The starting design was a 125-residue nanobody set against a STAS domain-containing protein from Bacteroidota.

Target: MSVKSKINLKAIPGKGRENKDKEVILILGGELSVENSSQVRDFLLKNLKAFEKFTLRLSDVVAVDLSILQLLQRFIWDAESLKKATMVEFNLSPDIEAFLEKTGFRPLLSLSTNK

Starting nanobody: QVQLQESGGGLVQPGGSLRLSCAASGLTFNIKEIGWFRQAPGKEREFVAMITRFFGATDYADSVKGRFTISRDNGKNTVYLQMDSLKPEDTAVYYCAANVNGRGLLRDPGGGTSWGQGTQVTVSS

Modelled complex:
Amino acid sequence: MSVKSKINLKAIPGKGRENKDKEVILILGGELSVENSSQVRDFLLKNLKAFEKFTLRLSDVVAVDLSILQLLQRFIWDAESLKKATMVEFNLSPDIEAFLEKTGFRPLLSLSTNK
Amino acid sequence: QVQLQESGGGLVQPGGSLRLSCAASGLTFNIKEIGWFRQAPGKEREFVAMITRFFGATDYADSVKGRFTISRDNGKNTVYLQMDSLKPEDTAVYYCAANVNGRGLLRDPGGGTSWGQGTQVTVSS
């Protein structure tokens, strides 16, 4: 069977009156790894330009590495420079959370207040 | 610890174009955002354009959207403002500004903003 490096990147705009607050939920899942980093970067940049309030939702994550975590952190920093609001929601399996803590990704996890 | 040097200002006729440059030196790795402000005589300094450090996302004042373009040069810590379709109301001293270490945002500058000396742009027939 073929090996597939699958990612799930979805933008769900807010539904209010023409989304006046320009809100969006950015769902990131699947293989969040360096092989897909250019797709993730392009997705983040497109949405950074288009919206004003962001919820970054990591769900159904199969793998994640430092390159993707750094892209998310840089997205948050650039959004703050533009005075655009960000929130991060982790919906990760316990195994993925333990991996992130063991590998020293703890600082990114400490930026989240959605637990 | 960041020095900014503007260039490219001058006198131009309405409808004309100018390209401003801002060269950053010093502790430039601390720059989080860089951009341009302007101040006309008797008016408050106002935001014109900015570009973010990592993704290079841009933002513009409504009065210049579609006419001005901010960009940066890879590896030279230089930011440009291409000003097209210039109007007399664009006449001002243009300042390069950089915000470092995440203190305050460029659009709402506070402590930690470094300013250049300014360059005069005059749009007159």

Residues are numbered sequentially along each chain, without antibody conventions. All structures and binding outcomes here are predictions, and none was checked by experiment.

The nanobody met a mostly helical face of the target, chiefly through CDR2. Its F55 lay among target R41, L44, L45, L48, R74, F75 and D78, with F54 against target R74, W77 and D78. Both residues made backbone hydrogen bonds to D78, and T52 also hydrogen-bonded to it. In CDR1, E33 hydrogen-bonded to target S81, while D108 of CDR3 formed a salt bridge with target K83. Each variant was built on the baseline, the best design up to that point, and its changes were kept only if it did better.

The first variant was M50I+T52H+F55Y. M50 had rested against target S81 and L82, T52 had bonded to D78, and F55 had filled the leucine-lined patch. The modelled interface deteriorated sharply, and the nanobody could not be placed reliably. A bulky histidine or an added hydroxyl in greasy surroundings might have been responsible, but the changes cannot be separated.

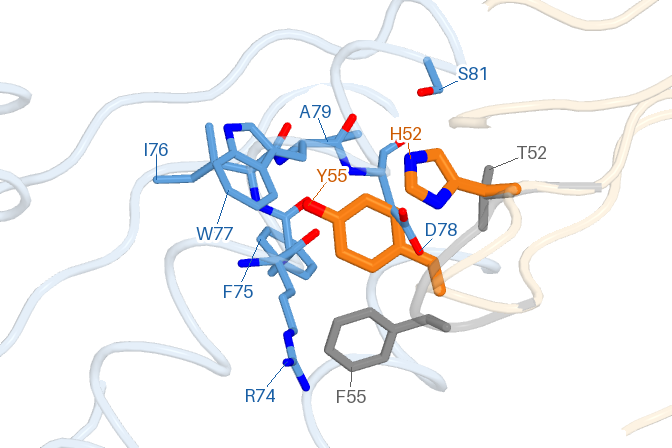
F55Y and T52H near target R74, F75 and D78, laid onto the earlier pose, with old side chains gray, new ones orange and target residues blue. These views use one predicted model apiece and draw its polar contacts as dashes; only those that persist from model to model count as bonds in the text.

In T52P+A57D, the threonine had touched target D78 and L82, and the alanine target L48. The variant came out far behind in the prediction, with no trustworthy pose. Proline cannot donate a hydrogen bond and aspartate brings charge next to a leucine, so either could have hurt.

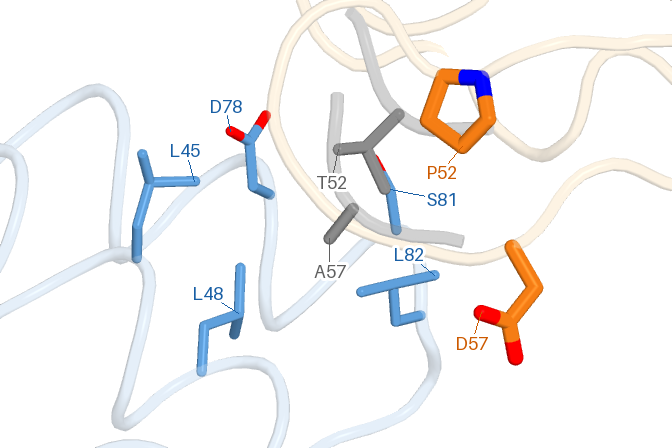
T52P and A57D with target L45, L48, D78, S81 and L82.

A57V+L106V replaced the same alanine beside target L48, along with a CDR3 leucine that had no lasting contact. Predicted affinity was higher, and this became the baseline. V57 reached target K49 and L82 as well as L48, while V106 grazed S81 and L82, and neighbouring L105 loosened from S81 and K83. Fuller hydrophobic packing at 57 is a plausible reason, although V106 may have contributed.

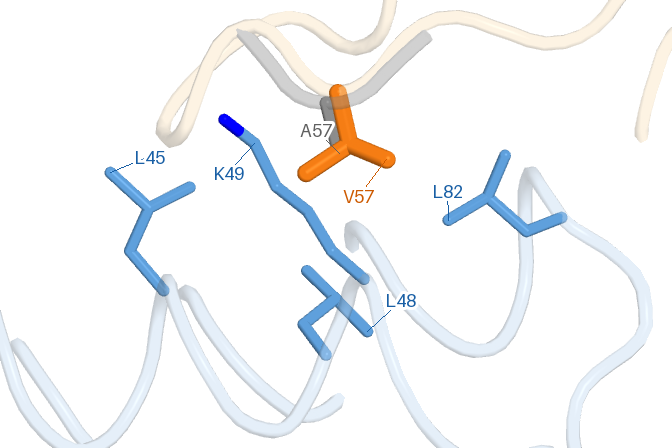
A57V with target L45, L48, K49 and L82.

N30S+G112A altered residues in CDR1 and CDR3 that had no persistent contact with the target. The modelled interface was essentially unchanged. The new residues also stayed clear, which probably explains why.

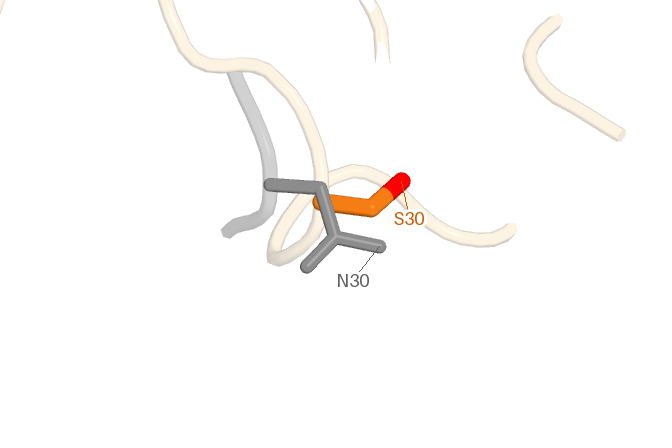
N30S, with no target residue close enough to draw.

F54G removed the ring that lay against target R74, W77 and D78. The modelled interaction got much weaker. Glycine kept the backbone hydrogen bond to D78, and the nanobody's R53 now touched W77, but M50 lost target S81 and L82, and V57 lost L48. The ring apparently both covered target surface and helped seat the rest of CDR2.

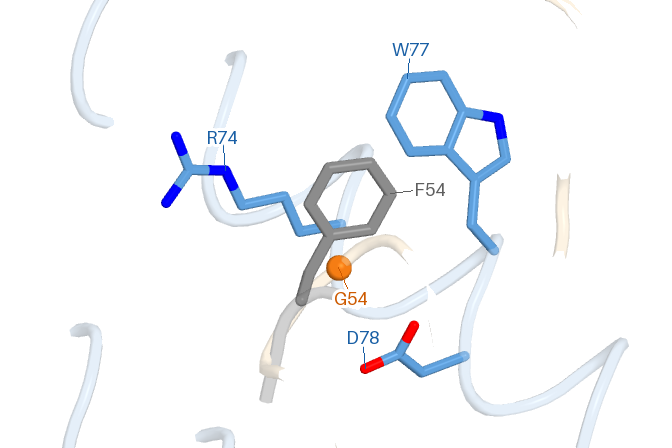
F54G with target R74, W77 and D78.

In R53S+N101A, the arginine had only brushed target D78, and the asparagine had no regular contact. This variant came out behind in the prediction. S53 still brushed D78 and A101 stayed away, but F54 left target W77 and D78 for L71. One reading is that arginine helped to position the neighbouring ring.

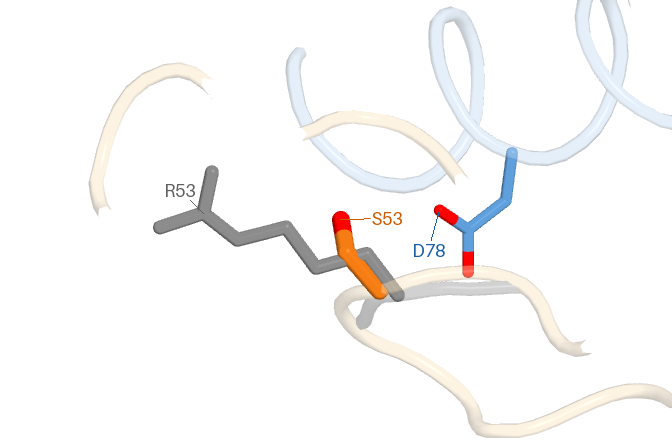
R53S with target D78.

F55A+V100F+V106L changed the phenylalanine nestled against target L44, L45, L48 and F75, a valine off the interface, and the valine skimming S81 and L82. Predicted affinity was far lower, and no dependable binding mode emerged. Alanine would leave the hydrophobic patch largely empty, a likely cause, though it was not tested alone.

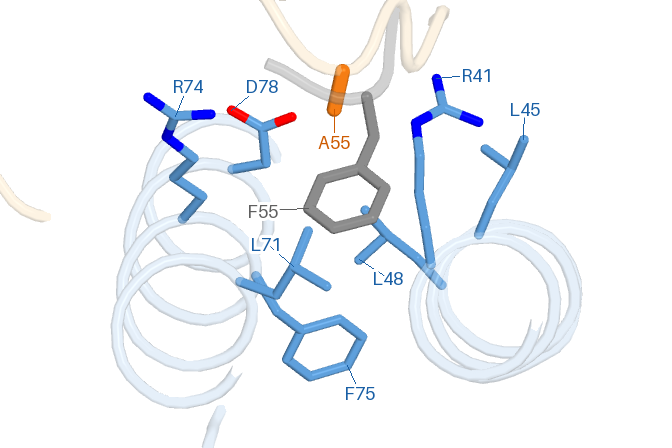
F55A laid onto the earlier pose, with target R41, L45, L48, F75 and D78.

T52N+F54I+G104H replaced the threonine bonded to target D78, the ring beside W77, and a glycine at the edge of S81. The modelled interface deteriorated severely, leaving the pose uncertain. Asparagine might not reproduce threonine's geometry, isoleucine lacks a flat aromatic face, and histidine adds bulk, so blame cannot be assigned.

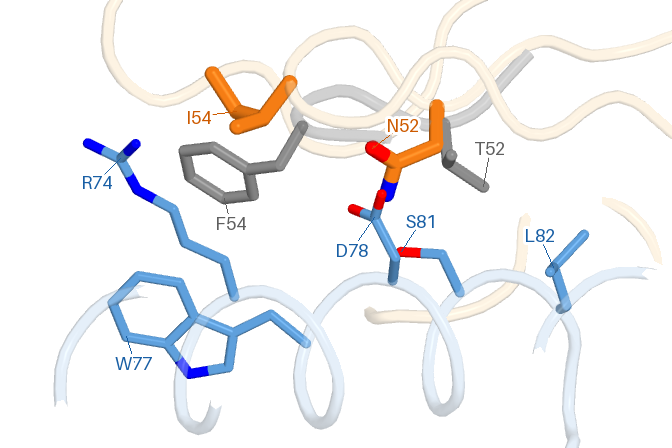
F54I and T52N laid onto the earlier pose, with target R74, W77, D78, S81 and L82.

N99L exchanged a CDR3 asparagine that did not engage the target. Predicted affinity stayed about level. Leucine found no partner either, so the added hydrophobic surface presumably had nothing to act on.

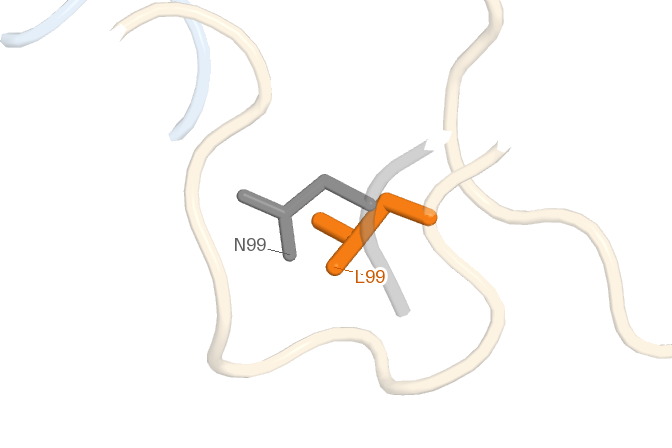
N99L, with no target residue near enough to show.

In K32Y+R53S, the lysine had lightly touched target S81 and the arginine target D78. The modelled interaction got weaker. Y32 settled against target W77, L105 against E80 and S81, and S53 stayed at the fringe of D78. Meanwhile F54 again shifted to target L71, losing its contacts with W77 and D78, including the backbone hydrogen bond. The recurring shift cast suspicion on the shared change, R53S.

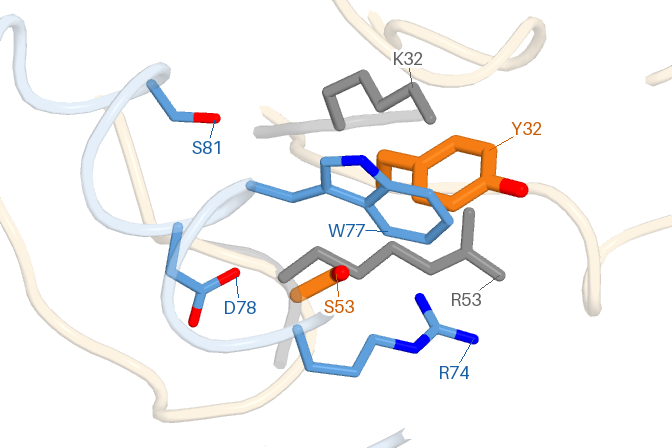
K32Y and R53S with target R74, W77, D78 and S81.

E33S+P109E+G111L replaced the glutamate hydrogen-bonded to target S81 and two CDR3 residues outside the interface. The modelled interface improved, and all three changes entered the baseline. S33 only grazed S81, and the nanobody's E109 and L111 made no sustained contact. The contacts do not explain the gain. Removing an acid from a site that includes target D78 and E80 may have helped, as may a change in CDR3 shape.

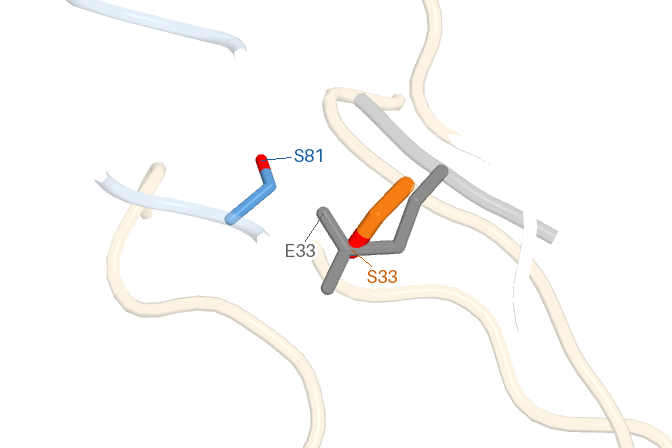
E33S with target S81.

R53S was then tried alone, removing the arginine that skirted target D78. It came out behind in the prediction. Serine made only glancing contact with target R74 and D78. This isolated a cost that the contacts hardly reveal: arginine may offer a favourable charge near D78, or support the shape of CDR2.

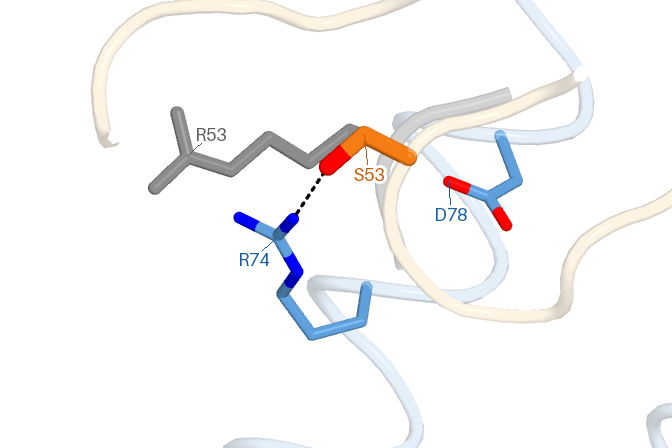
R53S with target R74 and D78.

In T52S+D59L+G104V, the threonine had bonded to target D78 and touched L82, the aspartate had brushed L82, and the glycine had brushed E80 and S81. Predicted affinity was much lower. Yet S52 kept threonine's contacts, L59 still brushed L82, and R53 gained a backbone hydrogen bond to D78. V104 drew away from the target. So large a drop is not evident from these contacts, although losing a flexible glycine could have strained CDR3.

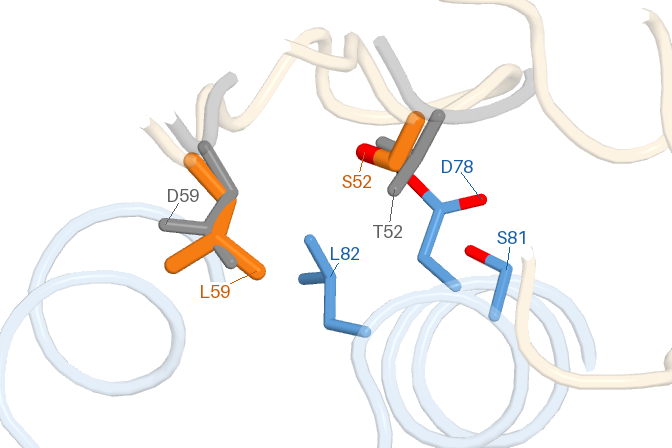
T52S and D59L with target D78, S81 and L82.

L105S replaced a CDR3 leucine that by now only skimmed target S81 and K83. The modelled interaction got stronger, and the change was carried forward. S105 sat against S81 and hydrogen-bonded to its backbone. The nanobody's R107 came against target K83, and D108 recovered its salt bridge to that lysine. A small polar residue seems to suit this polar helix end, letting the loop settle closer.

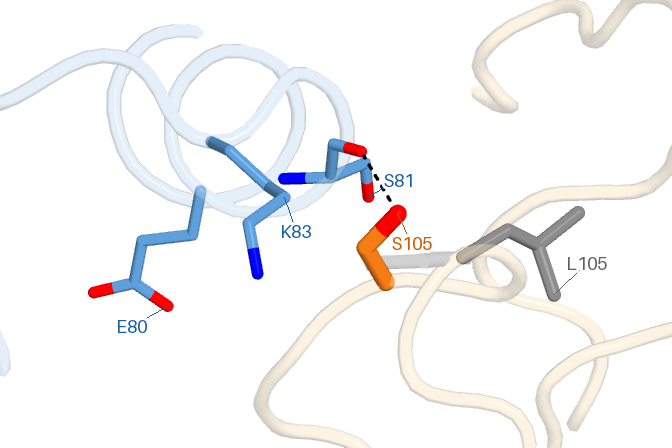
L105S with target E80, S81 and K83.

V57W changed the valine lodged among target L48, K49 and L82. The variant fell far behind in the prediction and had no credible docked position. Since alanine and valine had both been accommodated, tryptophan was probably too large for the space.

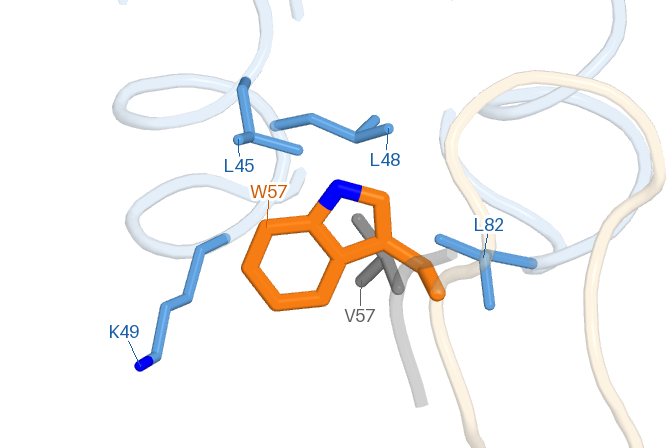
V57W with target L45, L48, K49 and L82.

S33V replaced the serine in faint contact with target S81. The modelled interface deteriorated. Valine pressed against S81 and F54 gained a backbone hydrogen bond to target R41, but K32 lost the backbone hydrogen bond it had been making to S81, and R107 lost target K83. A branched, nonpolar side chain may have disturbed the polar contacts around it.

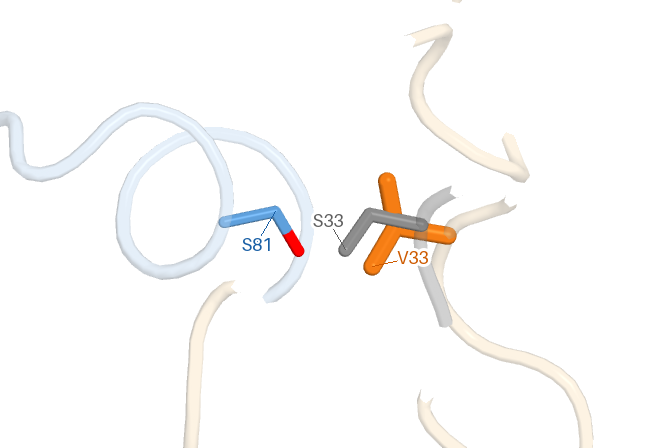
S33V with target S81.

In I31N+K32Y+N101A, only the lysine had a regular contact, its backbone hydrogen bond to target S81. The variant finished about even in the prediction, so the baseline stood. None of the new residues held a contact, and S105 took over from R107 against target K83. The bond from K32 therefore appeared dispensable, or its loss was offset.

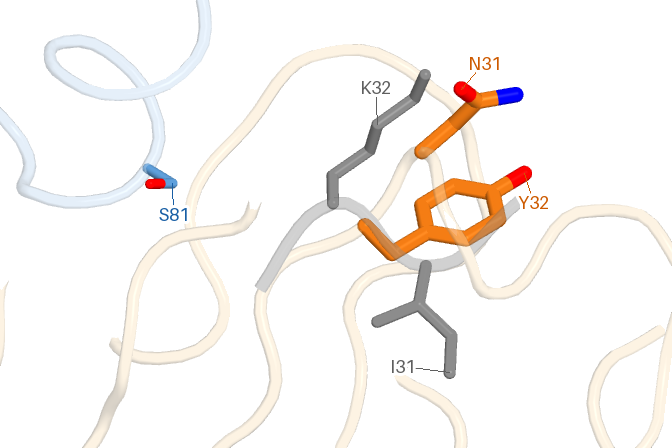
K32Y and I31N with target S81.

F54Y+F55D+G104Y altered the ring beside target W77, the ring in the leucine-lined patch, and the glycine near E80 and S81. The modelled interaction got far weaker, and the nanobody's placement became unreliable. Aspartate would put a negative charge among leucines and next to target D78, an unfavourable setting, though either tyrosine could have added to the loss.

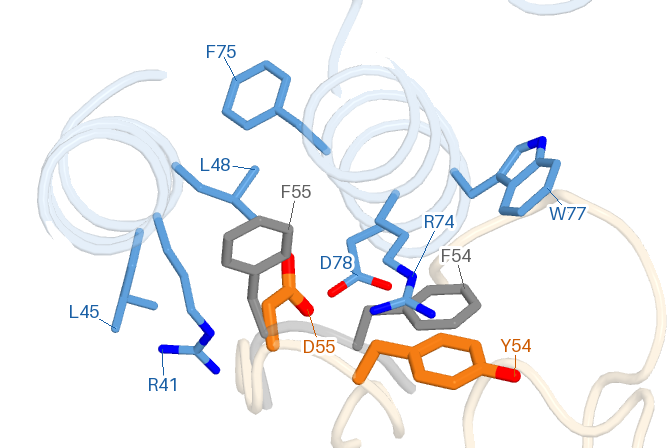
F55D and F54Y laid onto the earlier pose, with target R41, L45, L48, F75, W77 and D78.

The best design overall carried E33S+A57V+L105S+L106V+P109E+G111L. It came out far ahead of the start in the prediction, with a confidently modelled interface.

Final nanobody: QVQLQESGGGLVQPGGSLRLSCAASGLTFNIKSIGWFRQAPGKEREFVAMITRFFGVTDYADSVKGRFTISRDNGKNTVYLQMDSLKPEDTAVYYCAANVNGRGSVRDEGLGTSWGQGTQVTVSS

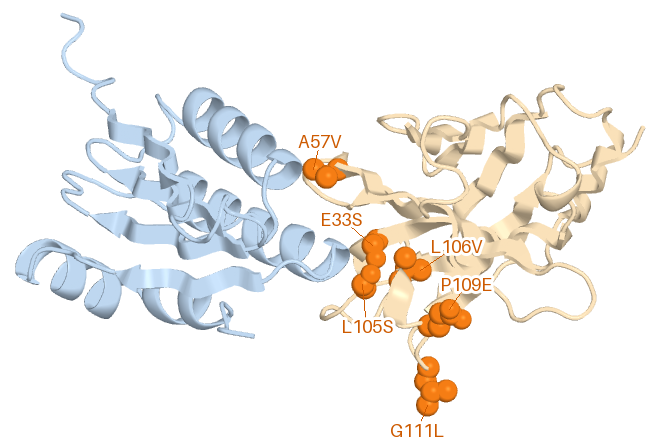
The final complex, with the target pale blue, the nanobody pale orange and side chains that differ from the start as orange spheres.

Against this target, the predictions favor a hydrophobic CDR2 core anchored around target D78. That means a phenylalanine at 55 for the patch of target L44, L45, L48 and F75, another at 54 against R74 and W77, and a modest hydrophobic residue such as valine at 57, with M50 covering target S81 and L82. Arginine did better than serine at 53. Every variant that altered T52 or F55 fared much worse, as did those that enlarged G104, although these changes always came with others.

At the polar rim formed by target E80, S81 and K83, the predictions favor small polar residues and complementary charges: serine at 105 to bond with the S81 backbone, serine over valine at 33, and salt bridges from the nanobody's R103 to E80 and D108 to K83. They argue against stripping the ring from 54, crowding 57 and, less directly, placing acids against the target's leucines. Added contact alone was no guarantee of higher predicted affinity, which seemed to depend on keeping both the core and the rim seated.